Engineer: The target is 50S ribosomal protein L44e from the Asgard group: MAGSKKTCSITGCDKPSKRSFSAPRINPSVNKVGLTVEDSRQRKTYLCREHWKQVKKAYKKARAPERMRWGP

The starting nanobody, numbered sequentially, is: QVQLQESGGGLVQPGGSLRLSCAASGFTVSTAYLSWVRQAPGEGREWVSDIDPILEGEYYADSVKGRFTIARDNVKNTLYLLMDSLKSDDTAVYYCARIEFYDGGHGRAAYWGQGTQVTVSS

Modelled complex:
């Protein structure tokens, strides 16, 4: 644990992570914006500030409060 | 296992206040995506507010902004909806729901409580 810094999980990005997320909850939104997670088998996805900003927009759209109108 | 139970509804005058509670069991509210949804008589369900652990924020429908506040108590494992400046249009059964994410990141209200009635008499 000690001695390593977390970096952004996006392929080709070497920036420090701003946030971490459960991979199943966030990876679909990462993919929607055309980004690729370096190792998608990991339980966590780490995003730098810039990538989180992009992914956040897609995540906001994907969270769909109108789903609650489905009811049974 | 997962259960949600709403309480705190009642009859209130216009301009009044209420606090709704949603007691959760089978999961920890602090990491869950939780929503309040209401259904007025003869109407469809209307999203009211949610608290989103991914966005780390609280969100409100335009009809309730500035009047309602969503909050959590992690010790009691309970979600709240603080309602101020109530209007007759707020009369509804209020439900809390836990949102799960599926294909393509779409969220669904997978778990619901049984609801609590709020009536604003005018």

Analyst: All structures and binding effects here are inferred by computation, not measured.

Engineer: Binder E56 packs against target R19 in a salt bridge, while G105 and H106 only graze the target. Is E56→D/G105→Y/H106→G likely to make the binder stickier?

Analyst: No, likely about unchanged, so the starting design remains the running best. Y105 rests against target K32 and binder E100 pairs with target R25, but D56 loses the salt bridge. These changes may cancel out.

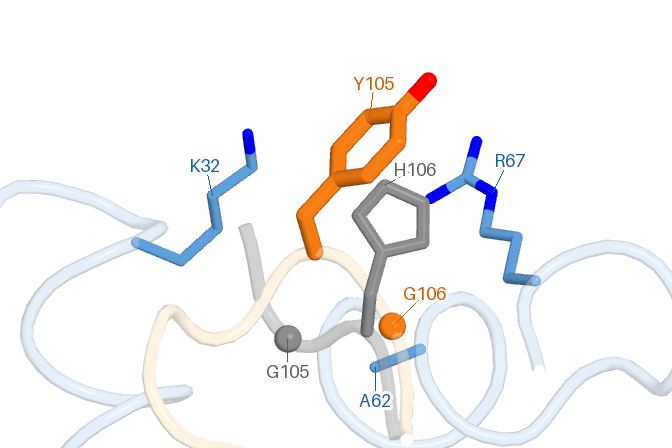
G105→Y/H106→G near target K32, A62 and R67, with the old binder overlaid on the new pose, old side chains gray, new ones orange and target residues blue. Each close-up shows one of several predicted models, with close polar atoms joined by dashes; the text goes by what most predictions agree on, which may be fewer bonds.

Engineer: P53 in the binder's CDR2 sits at the fringe of target R19 and R25. Would P53→Q hurt how it sticks?

Analyst: No, likely no real effect, and it isn't kept. Q53 gains a backbone hydrogen bond to target R19, perhaps offset by binder T31 losing its own to target R25.

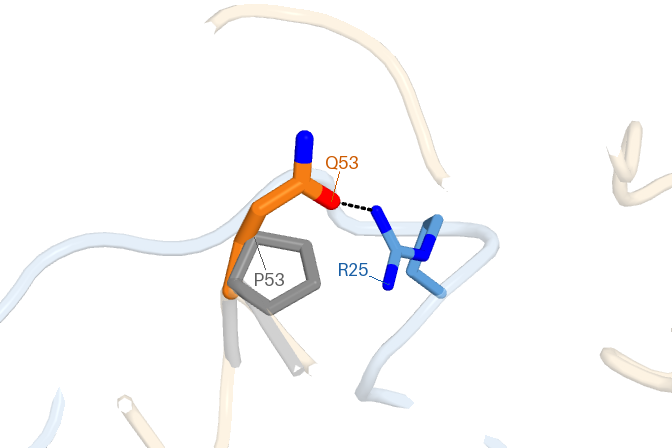
P53→Q beside target R25.

Engineer: Binder D52 hydrogen-bonds to target Y59 and salt-bridges target R63. Binder I54 nestles against target F21, W52 and Y59, while G104 in CDR3 makes little contact. Is D52→W/I54→Q/G104→I likely to hurt the interaction?

Analyst: Yes, it likely hurts badly, and no reliable binding arrangement emerges. Losing both a charge pair and a hydrophobic contact could explain that, though no single swap can be blamed.

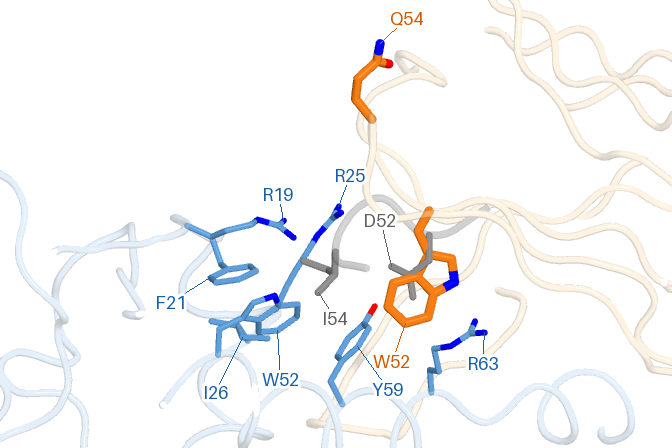
D52→W/I54→Q overlaid on the earlier pose, near target F21, W52, Y59 and R63.

Engineer: Does D52→G/E56→I/G107→A impair binding? It replaces the acids paired with target R63 and R19, plus a CDR3 glycine skimming target R67.

Analyst: Yes, predicted binding is severely impaired, and the binder can't be placed with confidence. Glycine has no side chain to reproduce D52's bonds, which may contribute.

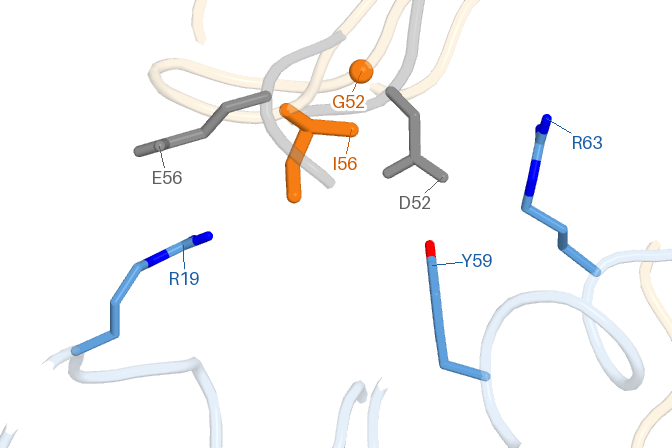
D52→G/E56→I overlaid on the earlier pose, near target R19, Y59 and R63.

Engineer: Is E56→R alone, reversing the charge paired with target R19, likely to make the binder stickier?

Analyst: Yes, likely stickier, and this becomes the running best. R56 still lies against target R19, now with like charges close together. Arginines can stack, but the contacts don't explain why this beats a salt bridge.

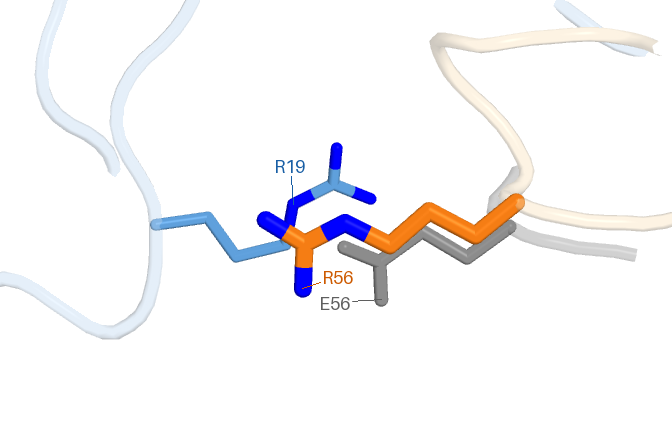
E56→R beside target R19.

Engineer: In CDR2, I54 contacts the target's aromatic patch, R56 meets target R19, and the binder's own Y59 leans on target R63. Would I54→A/R56→E/Y59→W hurt?

Analyst: Yes, it's predicted to hurt greatly, leaving no credible docked position. It undoes the helpful arginine, and alanine probably underfills the patch. The tryptophan's effect can't be separated out.

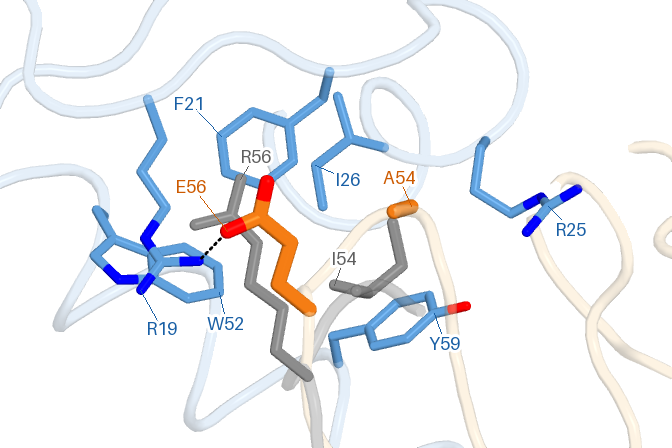
I54→A/R56→E near target R19, F21, W52 and Y59.

Engineer: Y33 in CDR1 hydrogen-bonds to target R63 and contacts target M68. In CDR3, Y102 brushes target P28, and G107 bonds backbone to backbone with target R69. Can you tell me whether Y33→F/Y102→F/G107→S is likely to hurt?

Analyst: It should actually help, and all three swaps enter the running best. F33 and S107 give up those hydrogen bonds, but F102 meets target M68, S107 meets target W70, and binder I54 reaches target I26. The new packing may outweigh the lost bonds.

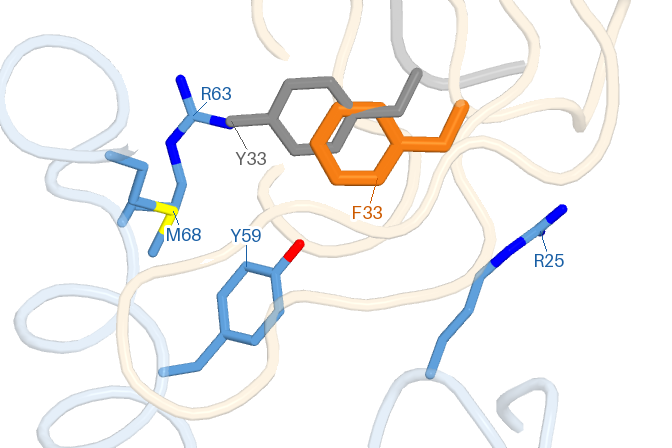
Y33→F near target R25, Y59, R63 and M68.

Engineer: L55 in CDR2 lies along target K56, Y59 and K60. Does L55→E impair binding?

Analyst: Yes, modelled binding drops sharply, even though E55 forms salt bridges with target K60 and R63. Binder D50 loses its own bridge to that arginine. Another acid near D50 and D52 may upset their network, and partly burying a charge is costly.

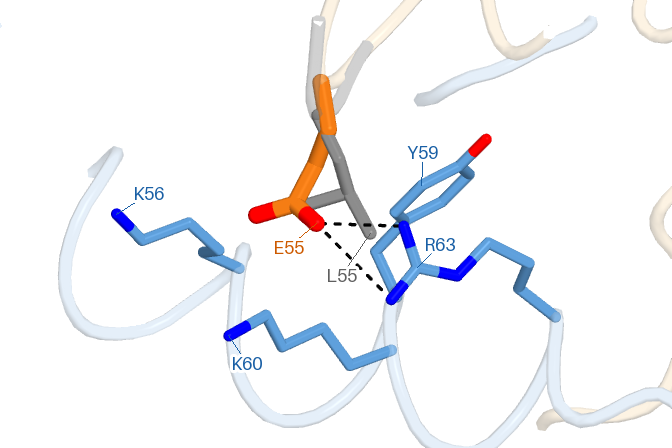
L55→E among target K56, Y59, K60 and R63.

Engineer: Binder R56 contacts target R19. In CDR3, I99 rests on target W70 and E100 hardly reaches target R25. Is R56→D/I99→R/E100→D likely to make it stickier?

Analyst: No, likely less sticky. D56 salt-bridges target R19, R99 keeps the tryptophan contact and bonds to the backbone of target R63, and D100 has no lasting partner. Giving up R56 may cost more than the new bonds return.

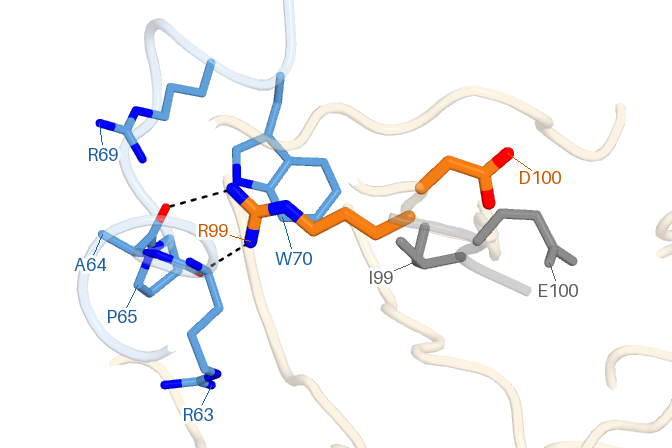
I99→R/E100→D near target R63, P65, R69 and W70.

Engineer: Binder F33 only skirts target R25, Y59 and R63, while H106 contacts target R69 and S107 contacts target W70. Would F33→H/H106→Y/S107→G hurt?

Analyst: No, it should help, and this variant becomes the running best. H33 hydrogen-bonds to target Y59 and presses against target R63. Y106 stays against target R69, and G107 recovers its backbone bond there. Both hydrogen bonds plausibly contribute, but no swap is tested separately.

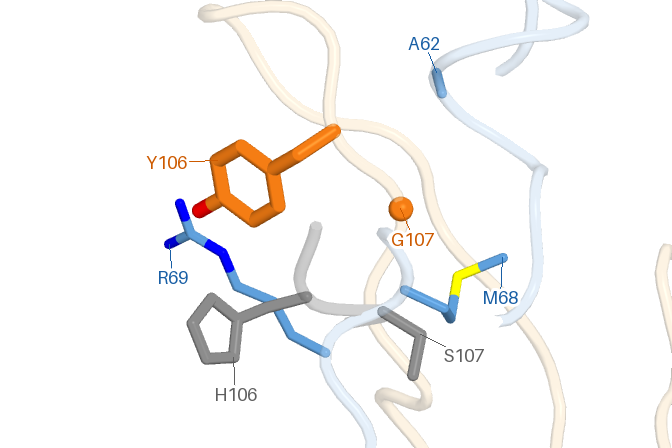
H106→Y/S107→G near target A62, M68 and R69, with the old binder overlaid on the new pose.

Engineer: Binder T31 has a backbone hydrogen bond to target R25, D52 holds target Y59 and R63, and Y106 covers target R69. Is T31→M/D52→L/Y106→E likely to hurt the interaction?

Analyst: Yes, it likely hurts a great deal, with no dependable model of the complex. Leucine is near aspartate's size but can't make its polar bonds, which is one possible cause.

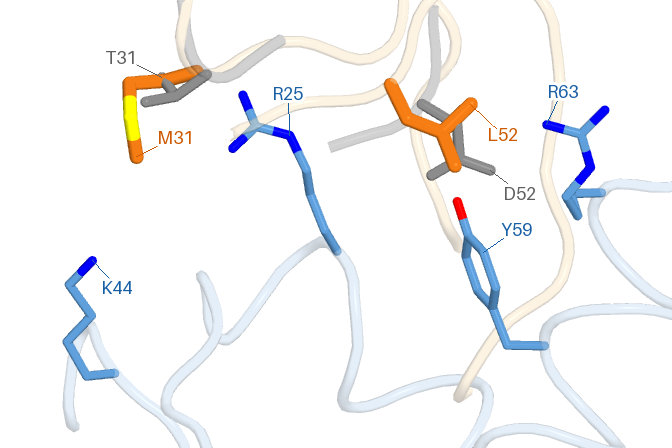
T31→M/D52→L overlaid on the earlier pose, near target R25, Y59 and R63.

Engineer: D103 in CDR3 has only glancing contact with target P28 and N31. Does D103→G impair binding?

Analyst: Yes, computed binding is weaker. G103 still grazes target P28, so the contacts explain little. Glycine may make the loop too flexible.

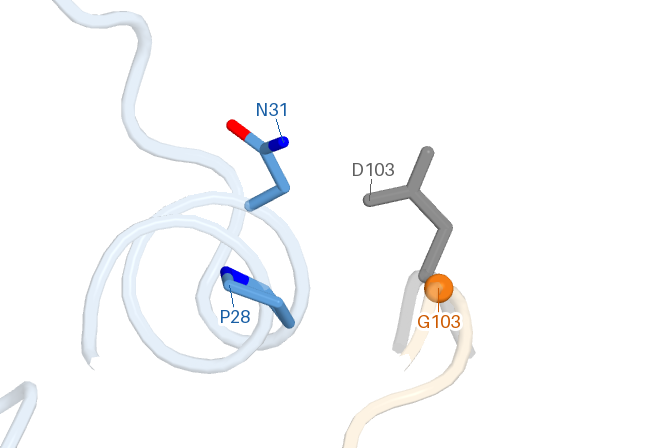
D103→G near target P28 and N31.

Engineer: Next door, binder G104 scarcely meets target K32. Is G104→A likely to make it stickier?

Analyst: No, likely far less sticky. A104 makes the same faint contact, while binder S35 loses its packing against target W70. The loop may need a backbone shape that favors glycine, though the contacts don't establish that.

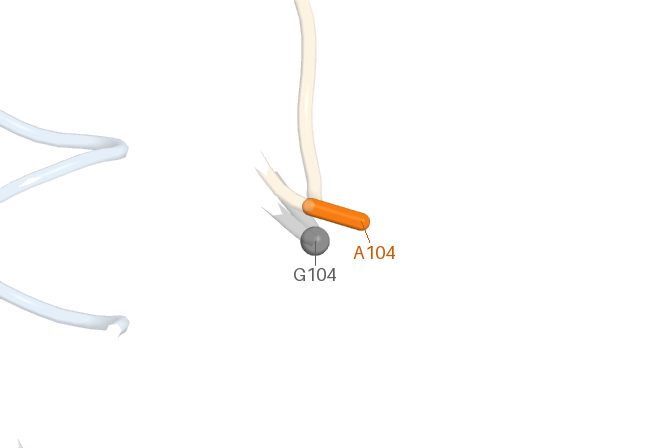
G104→A, with no target residue close enough to draw.

Engineer: Binder G105 lightly brushes target P28, K32 and A62. Would G105→A hurt?

Analyst: Yes, it's predicted to hurt. A105 remains peripheral, and target W70 loses packing with binder S35 while gaining it with binder R45. A subtle shift is possible, but the earlier variant containing Y105 holds level, so glycine may not always be required.

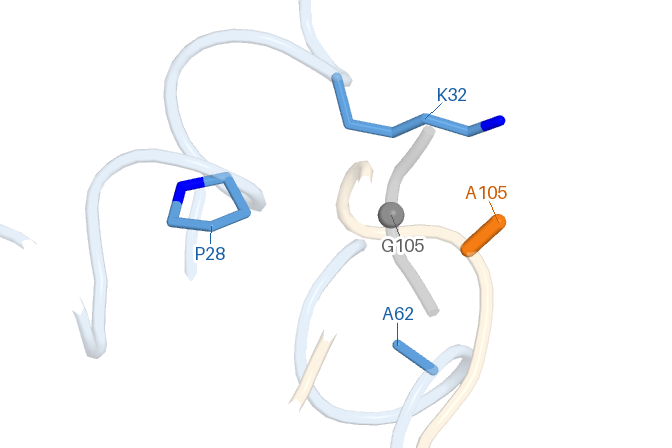
G105→A near target P28, K32 and A62.

Engineer: Binder D52 engages target Y59 and R63, G107 bonds to target R69, and R108 lies against that arginine while bonding to the backbone of target G71. Can you say whether D52→Y/G107→E/R108→D is likely to hurt?

Analyst: It likely hurts severely, and no convincing complex forms in the prediction. The swaps may disrupt the CDR2 and CDR3 contacts at once.

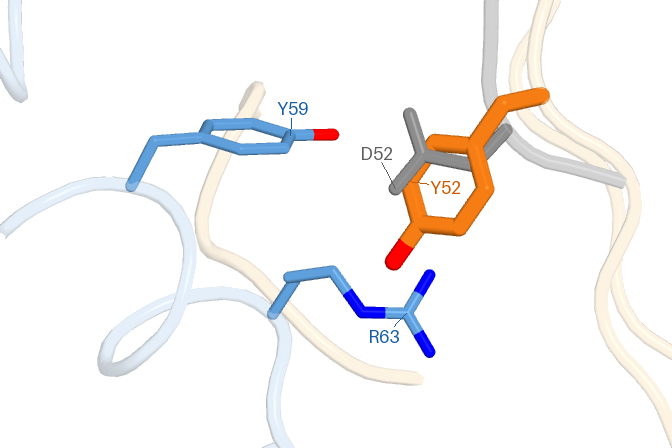
D52→Y overlaid on the earlier pose, near target Y59 and R63.

Engineer: Binder I54 fits against target F21, I26, W52 and Y59, with a backbone bond to target R19. Does I54→L impair binding?

Analyst: Yes, predicted binding is impaired. L54 keeps the bond and picks up target R25, but loses target I26 and W52. Isoleucine's branching seems to fit this hydrophobic patch better.

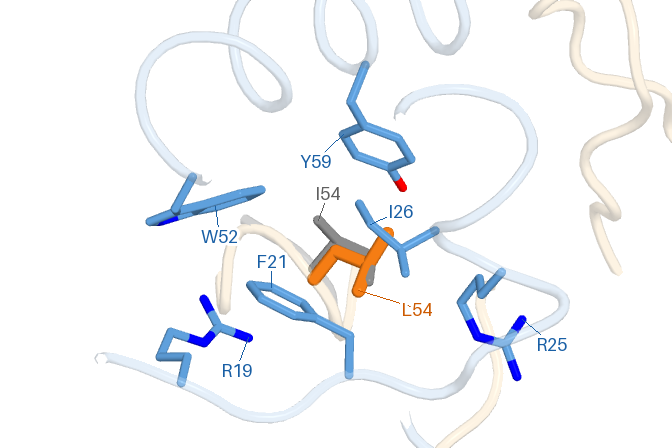
I54→L among target F21, R25, I26, W52 and Y59.

Engineer: A32 in CDR1 just reaches target R25. Is A32→Q likely to make the binder stickier?

Analyst: No, likely about unchanged, so it isn't kept. Q32 hydrogen-bonds to target R25, perhaps merely replacing bonds with water.

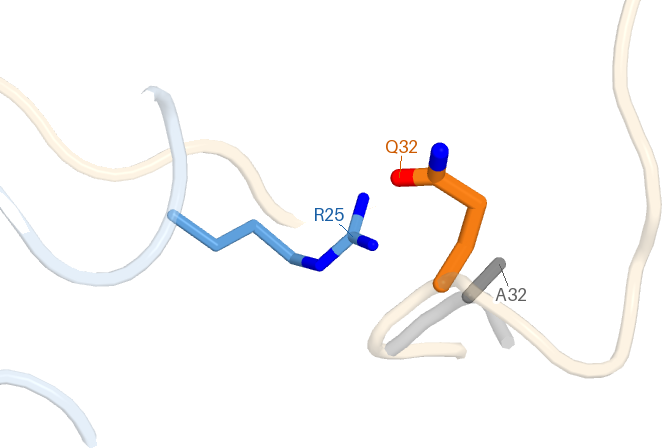
A32→Q beside target R25.

Engineer: Binder T31 has its backbone bond to target R25, F102 now only grazes target P28, and Y106 rests on target R69. Would T31→D/F102→Y/Y106→A hurt?

Analyst: No, likely no real effect, and the running best stands. D31 keeps the backbone bond, Y102 stays marginal, and A106 has no steady contact. These side chains may matter little, although new packing between binder F101 and target M68 could mask a loss.

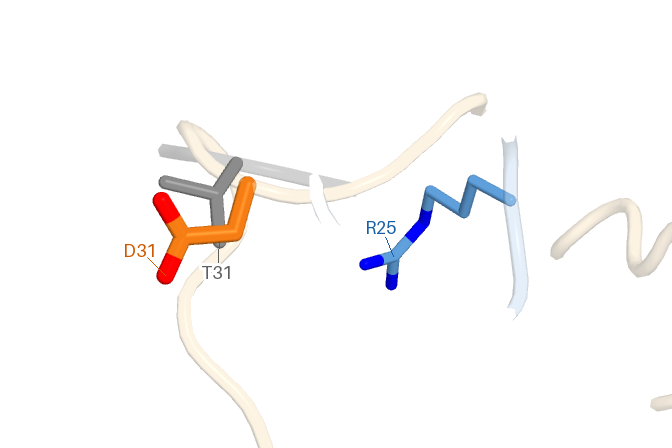
T31→D beside target R25.

Engineer: S35 in CDR1 touches target W70, binder D52 bonds to target Y59 and R63, and binder Y59 flanks that arginine. Is S35→I/D52→V/Y59→D likely to hurt the interaction?

Analyst: Yes, it likely hurts badly. I35 still touches target W70 and V52 touches target Y59, but the aspartate's bonds vanish and D59 finds no stable partner. Binder H33 also loses its hydrogen bond, suggesting that packing alone can't sustain this site.

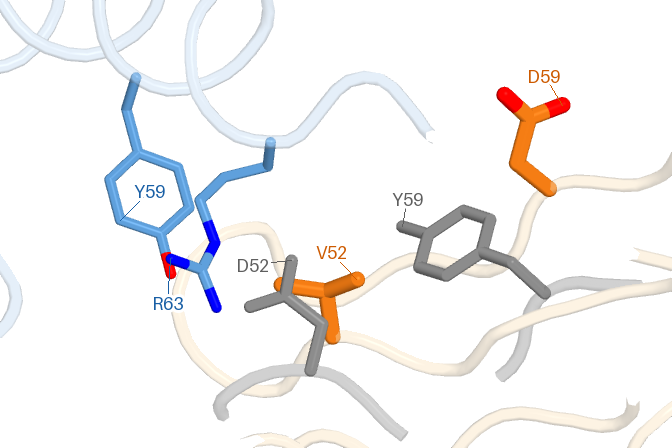
D52→V/Y59→D near target Y59 and R63.

Engineer: Which design is best overall?

Analyst: The one carrying Y33→H/E56→R/Y102→F/H106→Y, with a confidently modelled interface and far better predicted binding than the start: QVQLQESGGGLVQPGGSLRLSCAASGFTVSTAHLSWVRQAPGEGREWVSDIDPILRGEYYADSVKGRFTIARDNVKNTLYLLMDSLKSDDTAVYYCARIEFFDGGYGRAAYWGQGTQVTVSS

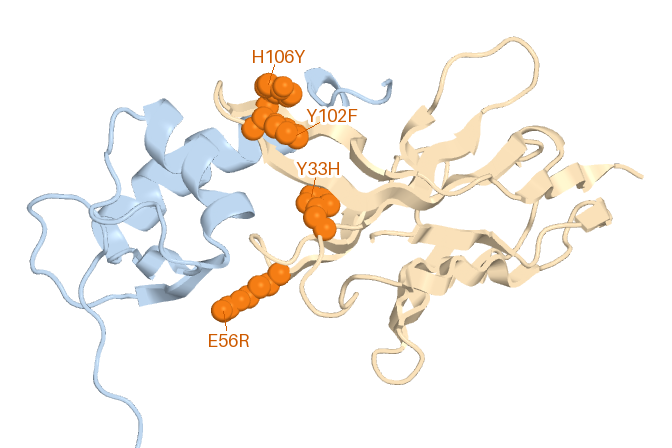
The final complex, with the target pale blue, the binder pale orange and side chains that differ from the start as orange spheres.

Engineer: What does this target want from a binder?

Analyst: The predictions favor a polar network around target Y59 and R63, made of binder acids D50 and D52 and a hydrogen-bonding H33, flanked by the rings of binder Y59 and F101. They favor isoleucine at binder position 54 for the hydrophobic patch, leucine over glutamate at 55, and arginine over glutamate at 56, despite the neighboring target R19.

At the target's tail, R69 pairs with the backbone of binder G107 and A109, while target W70 is surrounded by binder S35, V37, W47, I99 and W112. The predictions also favor keeping binder D103, G104 and G105, however little they touch.

Avoid replacing binder D52, since every variant that does so is predicted to bind far worse, though always alongside other swaps. Also avoid adding acids simply because the target is positively charged, as a new salt bridge here can accompany weaker predicted binding.